The target is a putative bacterial toxin-antitoxin system toxin component of the PIN family.

Target sequence: MHVVLGTNVVVSGILSPTGPPGRLLDLVMDETLQLVVESRILQDYLEVLLRPRFALPEAAVIRLVDNLEDLAIQVLADPWPHPLPDPDDAVFLATAKAGMALLAAGNIAHFPPALRGTIEVLKPRDLINRLDRDELA

Starting binder sequence: RRRRRYRILFYGISPSADGDRIYSENVFVRADDPDEKAEIKELLEEYVEEEEEEGEIEDGDVEIMKRGVKITLRSRSNDSEYFEEEIEEALE

A model of the two together, with the target as the first chain:
Amino acid sequence: MHVVLGTNVVVSGILSPTGPPGRLLDLVMDETLQLVVESRILQDYLEVLLRPRFALPEAAVIRLVDNLEDLAIQVLADPWPHPLPDPDDAVFLATAKAGMALLAAGNIAHFPPALRGTIEVLKPRDLINRLDRDELA
Amino acid sequence: RRRRRYRILFYGISPSADGDRIYSENVFVRADDPDEKAEIKELLEEYVEEEEEEGEIEDGDVEIMKRGVKITLRSRSNDSEYFEEEIEEALE
Repeated sequence: MHVVLGTNVVVSGILSPTGPPGRLLDLVMDETLQLVVESRILQDYLEVLLRPRFALPEAAVIRLVDNLEDLAIQVLADPWPHPLPDPDDAVFLATAKAGMALLAAGNIAHFPPALRGTIEVLKPRDLINRLDRDELA
Repeated sequence: RRRRRYRILFYGISPSADGDRIYSENVFVRADDPDEKAEIKELLEEYVEEEEEEGEIEDGDVEIMKRGVKITLRSRSNDSEYFEEEIEEALE
């Protein structure tokens, strides 16, 4: 299964590793989920994780983002054709389309159904629940 | 000449809540074979036990996953390269 991770999912997974976002990061490292990225997404991960309020060591953040880049399929995404409530979110939908992926995002309200085309957008908990049901099956 | 049997991925850091200056580091050791994963788990649990007794880490946890073994270390050190090297040596 191909997935794009919203930046807030990566941040939440690092800060609270035992919750659903942390479980998604585990599954990316385990390659049960195939991460899909684009260069601007990797840059956003780095920029946001380095914000002073998170108090994360810089060298460790750089290594994490390098590992995500190494695991991921990197795609070239066309511009998203719809304006979104936050224009910075467009790259996540465009990347998901280019990588034939779903988008895992914590704030699903940023991706209204009318503006996300055919891209499936799930909260981390809902994606984990889907994966757990499929594993048991 | 040594063989690297396992691919090791560092992927997590978190500061301690409450200002304890404890860092939680997650490392994933890639392996698909159940017998290899069991061997990795035993070696890493011995490493955790030794490091806890020496006071180098506060605690650690080792979990078998589908395609590898996850080790979580909680320590007062934020030197992830040091712990990655120590994990590589524990698996040799």

All structures here are computed, and every binding outcome is a prediction drawn from a modeled interface rather than a measurement.

The binder replacements N78Y and E81R are together predicted to be neutral for binding, so the starting design remains the reference, the best design so far. Loop residue N78 rests against target P57; tyrosine keeps that contact and reaches target A60, hydrogen bonding to its backbone. In the second helix, R81 puts a positive charge near target R63, which may offset any gain.

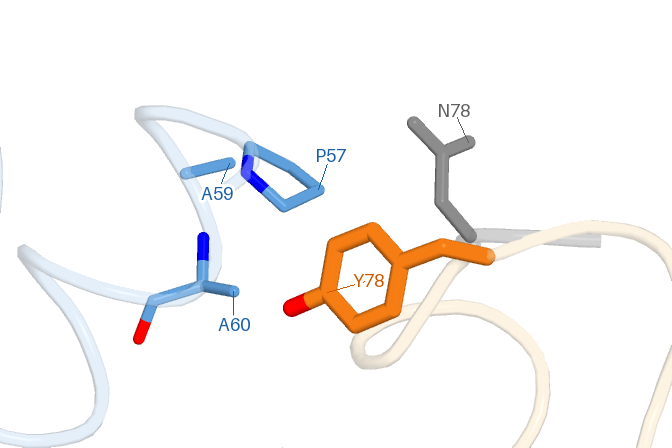
N78Y near target P57, A59 and A60, with the old side chain gray, the new one orange and target residues blue. In every panel, a dashed line is a polar contact in that particular model; some don't hold up in repeat predictions, and the text doesn't count them.

R7Y and R67E, when placed in the reference, shift predicted binding unfavorably. Binder R7 only grazes the target, but loop residue R67 lies against target D30 and makes a backbone hydrogen bond to it. The variant cannot be placed reliably. An acid beside D30 is a plausible cause, though this pair cannot establish it.

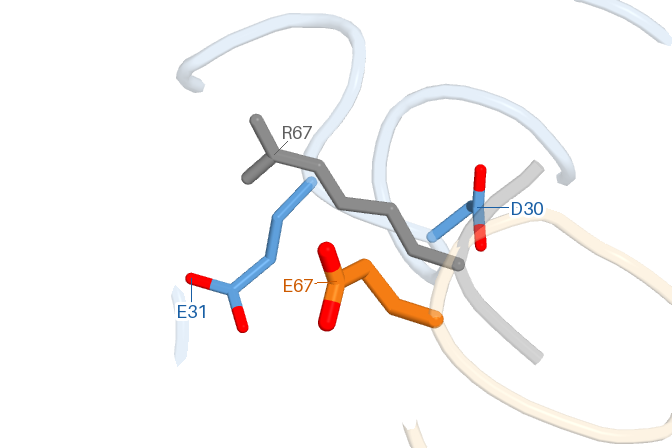
R67E beside target D30 and E31.

Versus the reference, the R76Y variant is probably an equally good binder. Neither side chain at this loop position touches the target consistently. Elsewhere, binder P15 picks up target L15 while binder F10 loses target A60, with no apparent net effect.

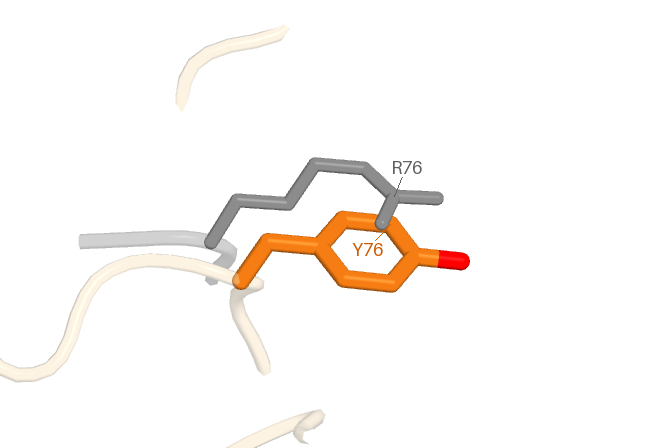
R76Y, with no target residue close enough to be drawn.

Were the binder to take on R67K, the expected result would be no real change in binding. Lysine preserves the positive charge, the packing and the backbone hydrogen bond at target D30, so arginine itself seems dispensable.

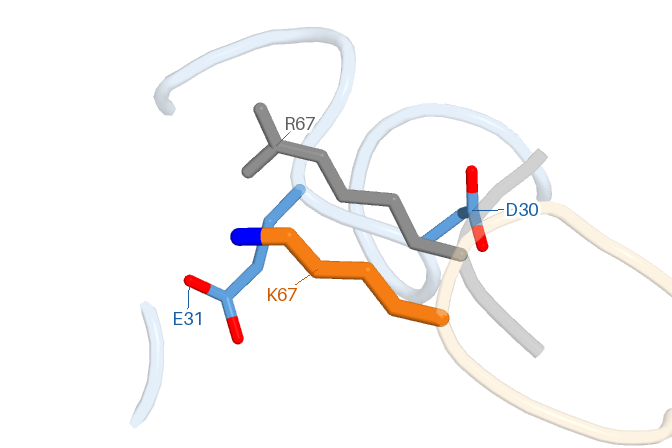
R67K next to target D30 and E31.

N26E with E81S is predicted to be unfavorable for binding. In the reference, binder N26 on the second strand only brushes target P17, and binder E81 is similarly marginal to target R63. The variant has no dependable modeled placement, and these faint contacts do not explain the loss.

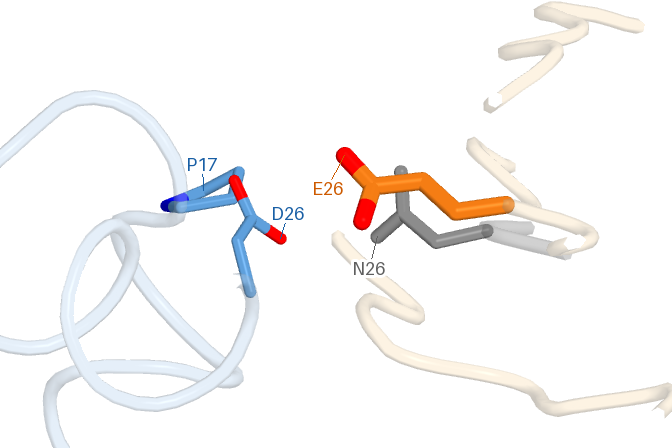
N26E with target P17 and D26.

Placing R30Y and K70N in the reference shifts predicted binding sharply for the worse. Binder R30, on the second strand, forms a salt bridge with target E31, and binder K70, on the fourth, forms one with target D26. Both charges disappear, and the model finds no convincing complex. This acidic surface probably needs positive partners, although the blame cannot be divided.

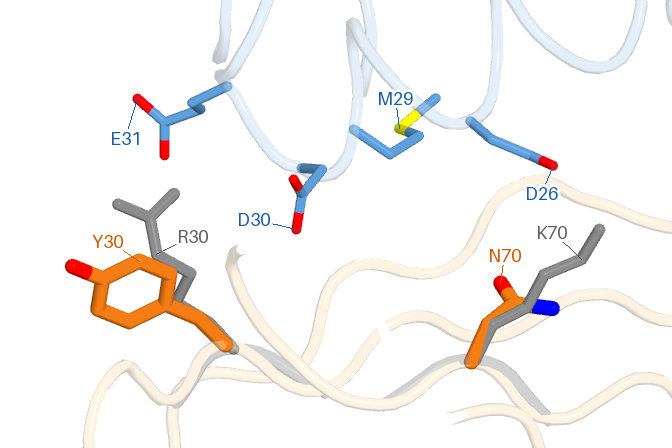
R30Y and K70N, laid onto the earlier design's pose, with target D26, M29, D30 and E31.

Compared with the reference, the E81D variant probably binds about equally well. The shorter acid turns a glancing contact with target R63 into a salt bridge, and binder E63 pairs with target R23. Exposed ion pairs compete with water, which may be why these add so little.

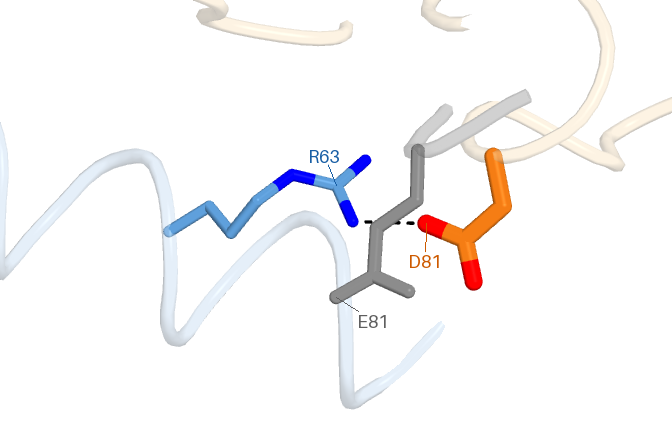
E81D beside target R63.

With I13L and P15I, the binder would be expected to bind much as before. On the first strand, L13 keeps isoleucine's contacts with target P57 and A60 and adds target L56. Binder P15 skims target L15, whereas I15 settles against target A55. The added nonpolar contact is tolerated but not carried forward.

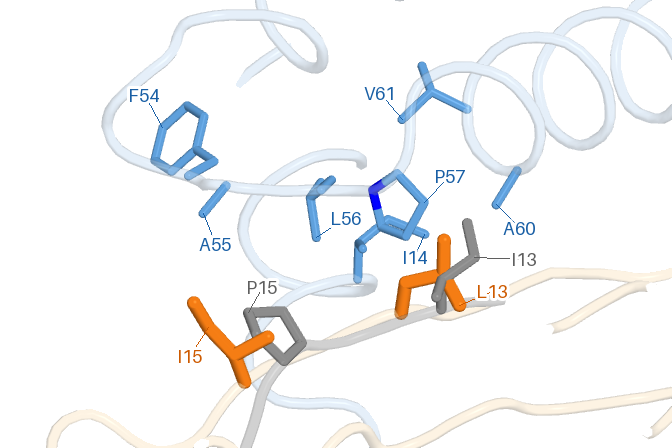
I13L and P15I among target residues including A55, L56, P57 and A60.

The combination of L9D and F28K is computed to be unfavorable for binding. Binder L9, on the first strand, covers target M29 and L71, while F28, on the second, covers target M29 and D30. The variant no longer docks reliably, presumably because charged side chains make poor substitutes on this largely nonpolar patch. Either replacement could be responsible.

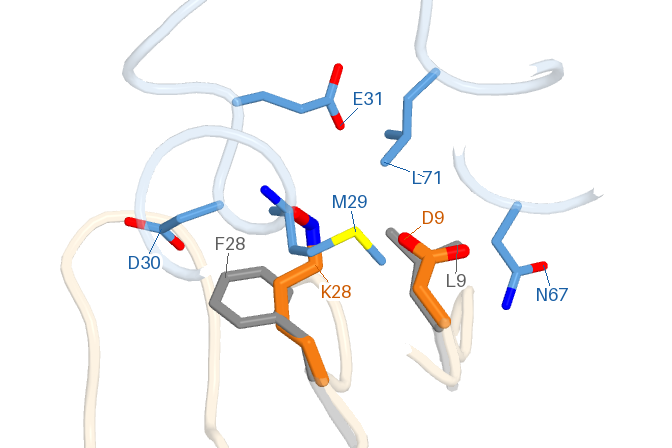
L9D and F28K around target M29, D30, E31, N67 and L71.

R67E alone, introduced into the reference, moves predicted binding strongly in the unfavorable direction. The arginine's contacts with target D30 give way to an uncertain complex, so this replacement is damaging without R7Y. Since lysine is tolerated, repulsion from target D30 and E31 is the likely reason.

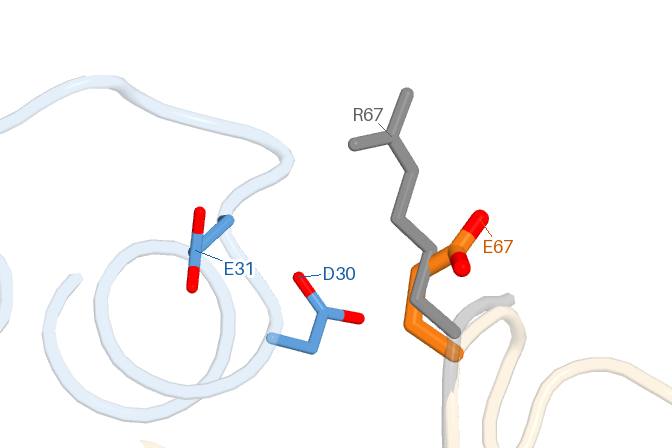
R67E near target D30 and E31.

Versus the reference, the Y23W variant is probably the stronger binder, and it becomes the new reference. Both rings at this second-strand position lie against target P57. No new partner appears, but proline associates well with aromatic faces, and the broader indole may cover it better.

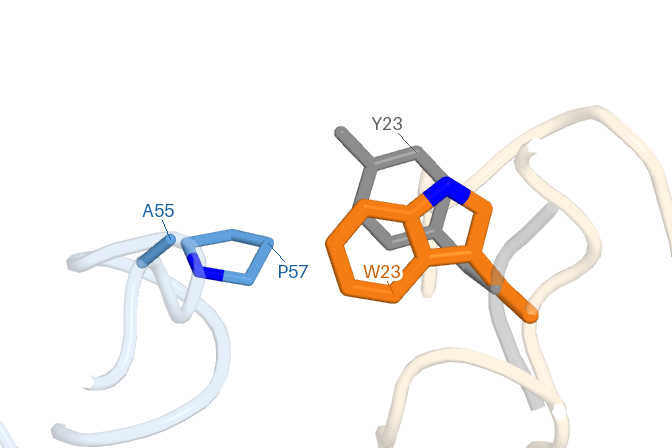
Y23W with target A55 and P57.

Were the binder to take on F10Y, no appreciable change in binding would be expected. This first-strand residue keeps its backbone hydrogen bond to target N67, while the ring trades contact with target A60 for target R63. The exchange looks even, and F10 stays.

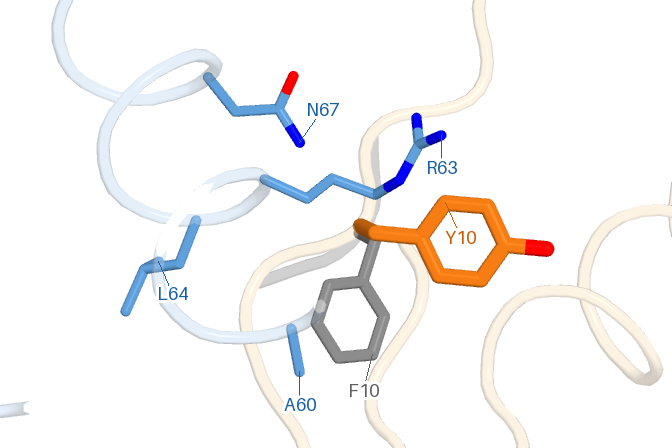
F10Y alongside target A60, R63, L64 and N67.

Y11F is predicted to be unfavorable for binding. Binder Y11, also on the first strand, lies against target L25 and M29 and hydrogen bonds to target D26. Phenylalanine is modeled against target I14, L56, A60 and V61 instead, and binder I13 leaves target P57. The hydroxyl probably helps hold the strand in position.

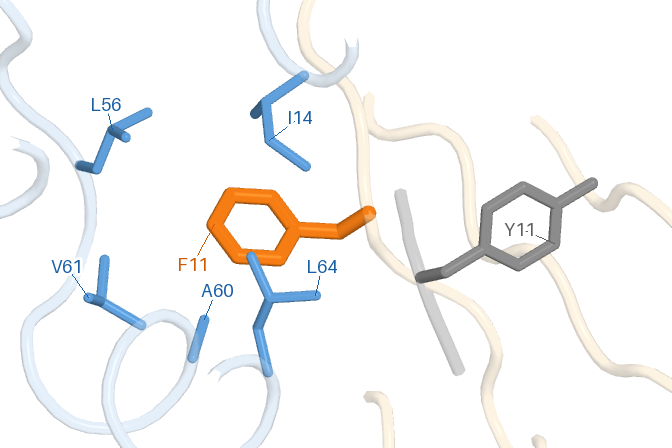
Y11F, with the old binder laid onto the new pose, near target I14, L56, A60, V61 and L64.

L9Y, when placed in the reference, shifts predicted binding favorably and is carried forward. Leucine touches target M29, N67 and L71; tyrosine gives up M29, keeps the others and hydrogen bonds to target D70. A ring with a polar tip seems suited to this border between nonpolar and acidic surface. The binder's second helix also gains contacts, with S80 meeting target A60 and R63, and E84 hydrogen bonding to target N67.

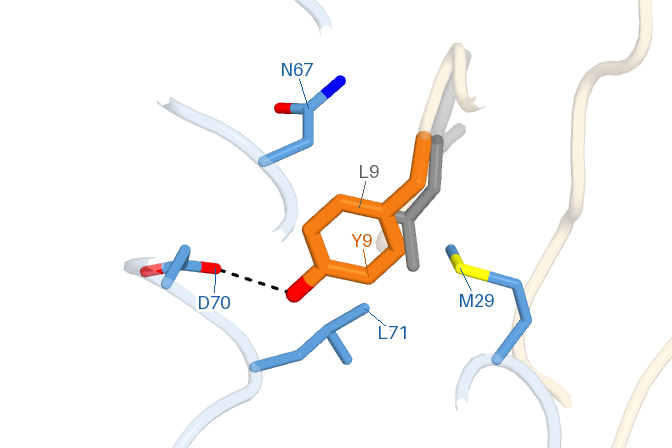
L9Y among target M29, N67, D70 and L71.

Against the reference, the variant with F10L and M65F is probably the stronger binder, and both replacements are kept. Binder L10 retains target A60, L64 and the backbone bond to N67, but lets go of target R63. On the third strand, M65 touches only target D26, whereas F65 spreads across target R23, D26 and D30. Binder K66 and R67 gain backbone hydrogen bonds to D30, while the recent second-helix contacts lapse. The broader coverage may explain the gain, but this design does not separate the replacements.

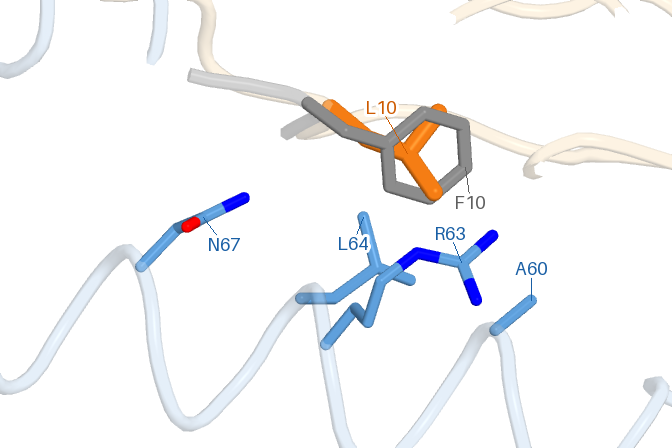
F10L with target A60, R63, L64 and N67.

Were the binder to take on G12K and R67H, the predicted result would be an improvement, making this the new reference. Binder G12 offers no side chain and hardly reaches target L64. Lysine extends from the first strand along target I14, P17, G22 and L25, hydrogen bonds to the backbones of P17 and G22, and forms a salt bridge with target D26. Binder H67 keeps the contacts with target D30 but loses a salt bridge that R67 makes to target E31 in the preceding design. Binder S14 also gains a hydrogen bond to the target I14 backbone. Lysine looks the likelier contributor, though neither replacement is tested alone.

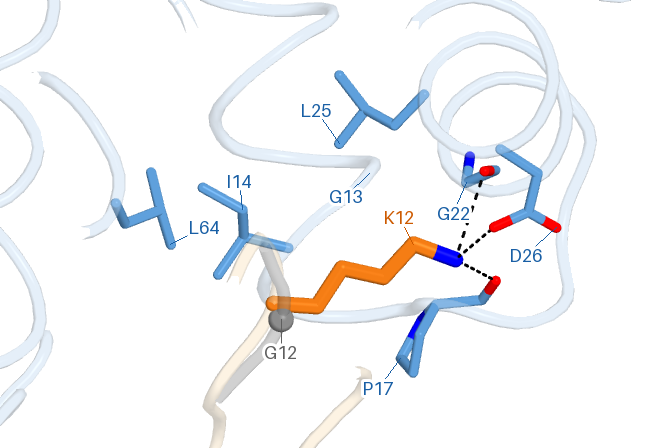
G12K amid target residues including I14, P17, G22, L25 and D26.

S80T is predicted to be strongly unfavorable for binding. In the reference, S80 on the second helix hydrogen bonds to target R63. Threonine loses that bond and leans on target A60, while binder K12 loses its packing against target G22. The extra methyl group may crowd a close fit, although the contacts only partly explain so large a drop.

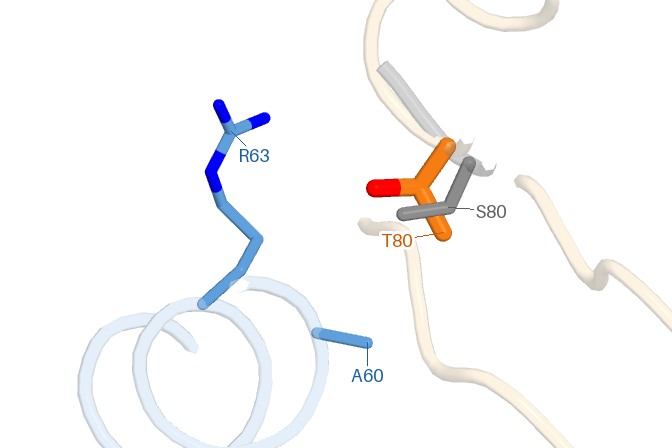
S80T beside target A60 and R63.

F65M, when placed in the reference, shifts predicted binding steeply downward. Methionine still touches target D26 and D30 but no longer reaches target R23. Binder S14 loses its hydrogen bond to target I14, and binder K70 its packing against D26. This reversal isolates phenylalanine's value in the present background, where its rigid ring probably braces the surrounding interface.

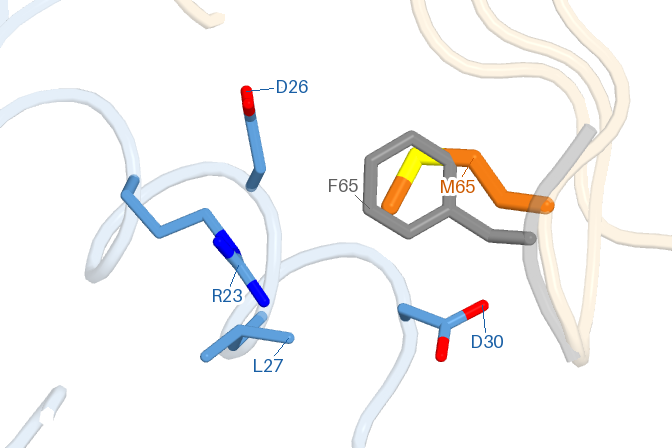
F65M with target R23, D26, L27 and D30.

The best design overall carries L9Y, F10L, G12K, Y23W, M65F and R67H. It is predicted to bind far better than the starting design, with a confidently modeled interface.

Final binder sequence: RRRRRYRIYLYKISPSADGDRIWSENVFVRADDPDEKAEIKELLEEYVEEEEEEGEIEDGDVEIFKHGVKITLRSRSNDSEYFEEEIEEALE

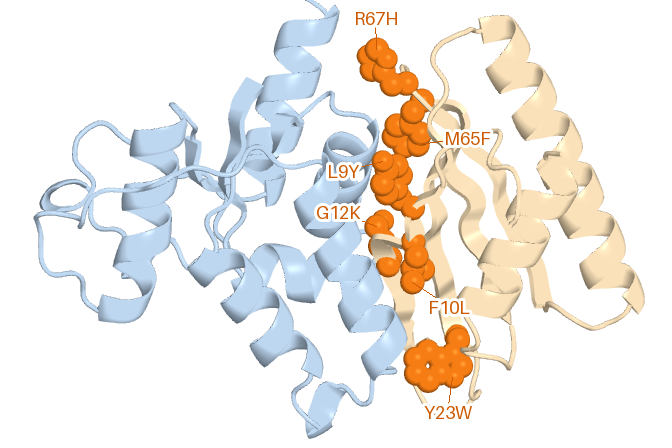
The final complex, with the target pale blue, the binder pale orange and side chains that differ from the start as orange spheres.

The predictions favor a binder whose first strand combines nonpolar packing with well-placed polar groups: Y9 reaching target D70, Y11 bonding to target D26 and, less certainly, K12 reaching the same acid and nearby backbone. Binder positions 10 and 13 accept more than one hydrophobic side chain. Broad aromatic faces are preferred at position 23, over target P57, and at 65, across target R23, D26 and D30. Small, polar S80 suits the approach to target R63.

Around the target's acidic D26, D30 and E31, the models favor keeping binder R30 and K70, with arginine, lysine or histidine at 67. They disfavor glutamate at 67, removal of the Y11 hydroxyl, methionine in place of F65 and threonine at 80. On the evidence of paired replacements only, they also disfavor charging positions 9 and 28 near target M29, and combining N26E with E81S.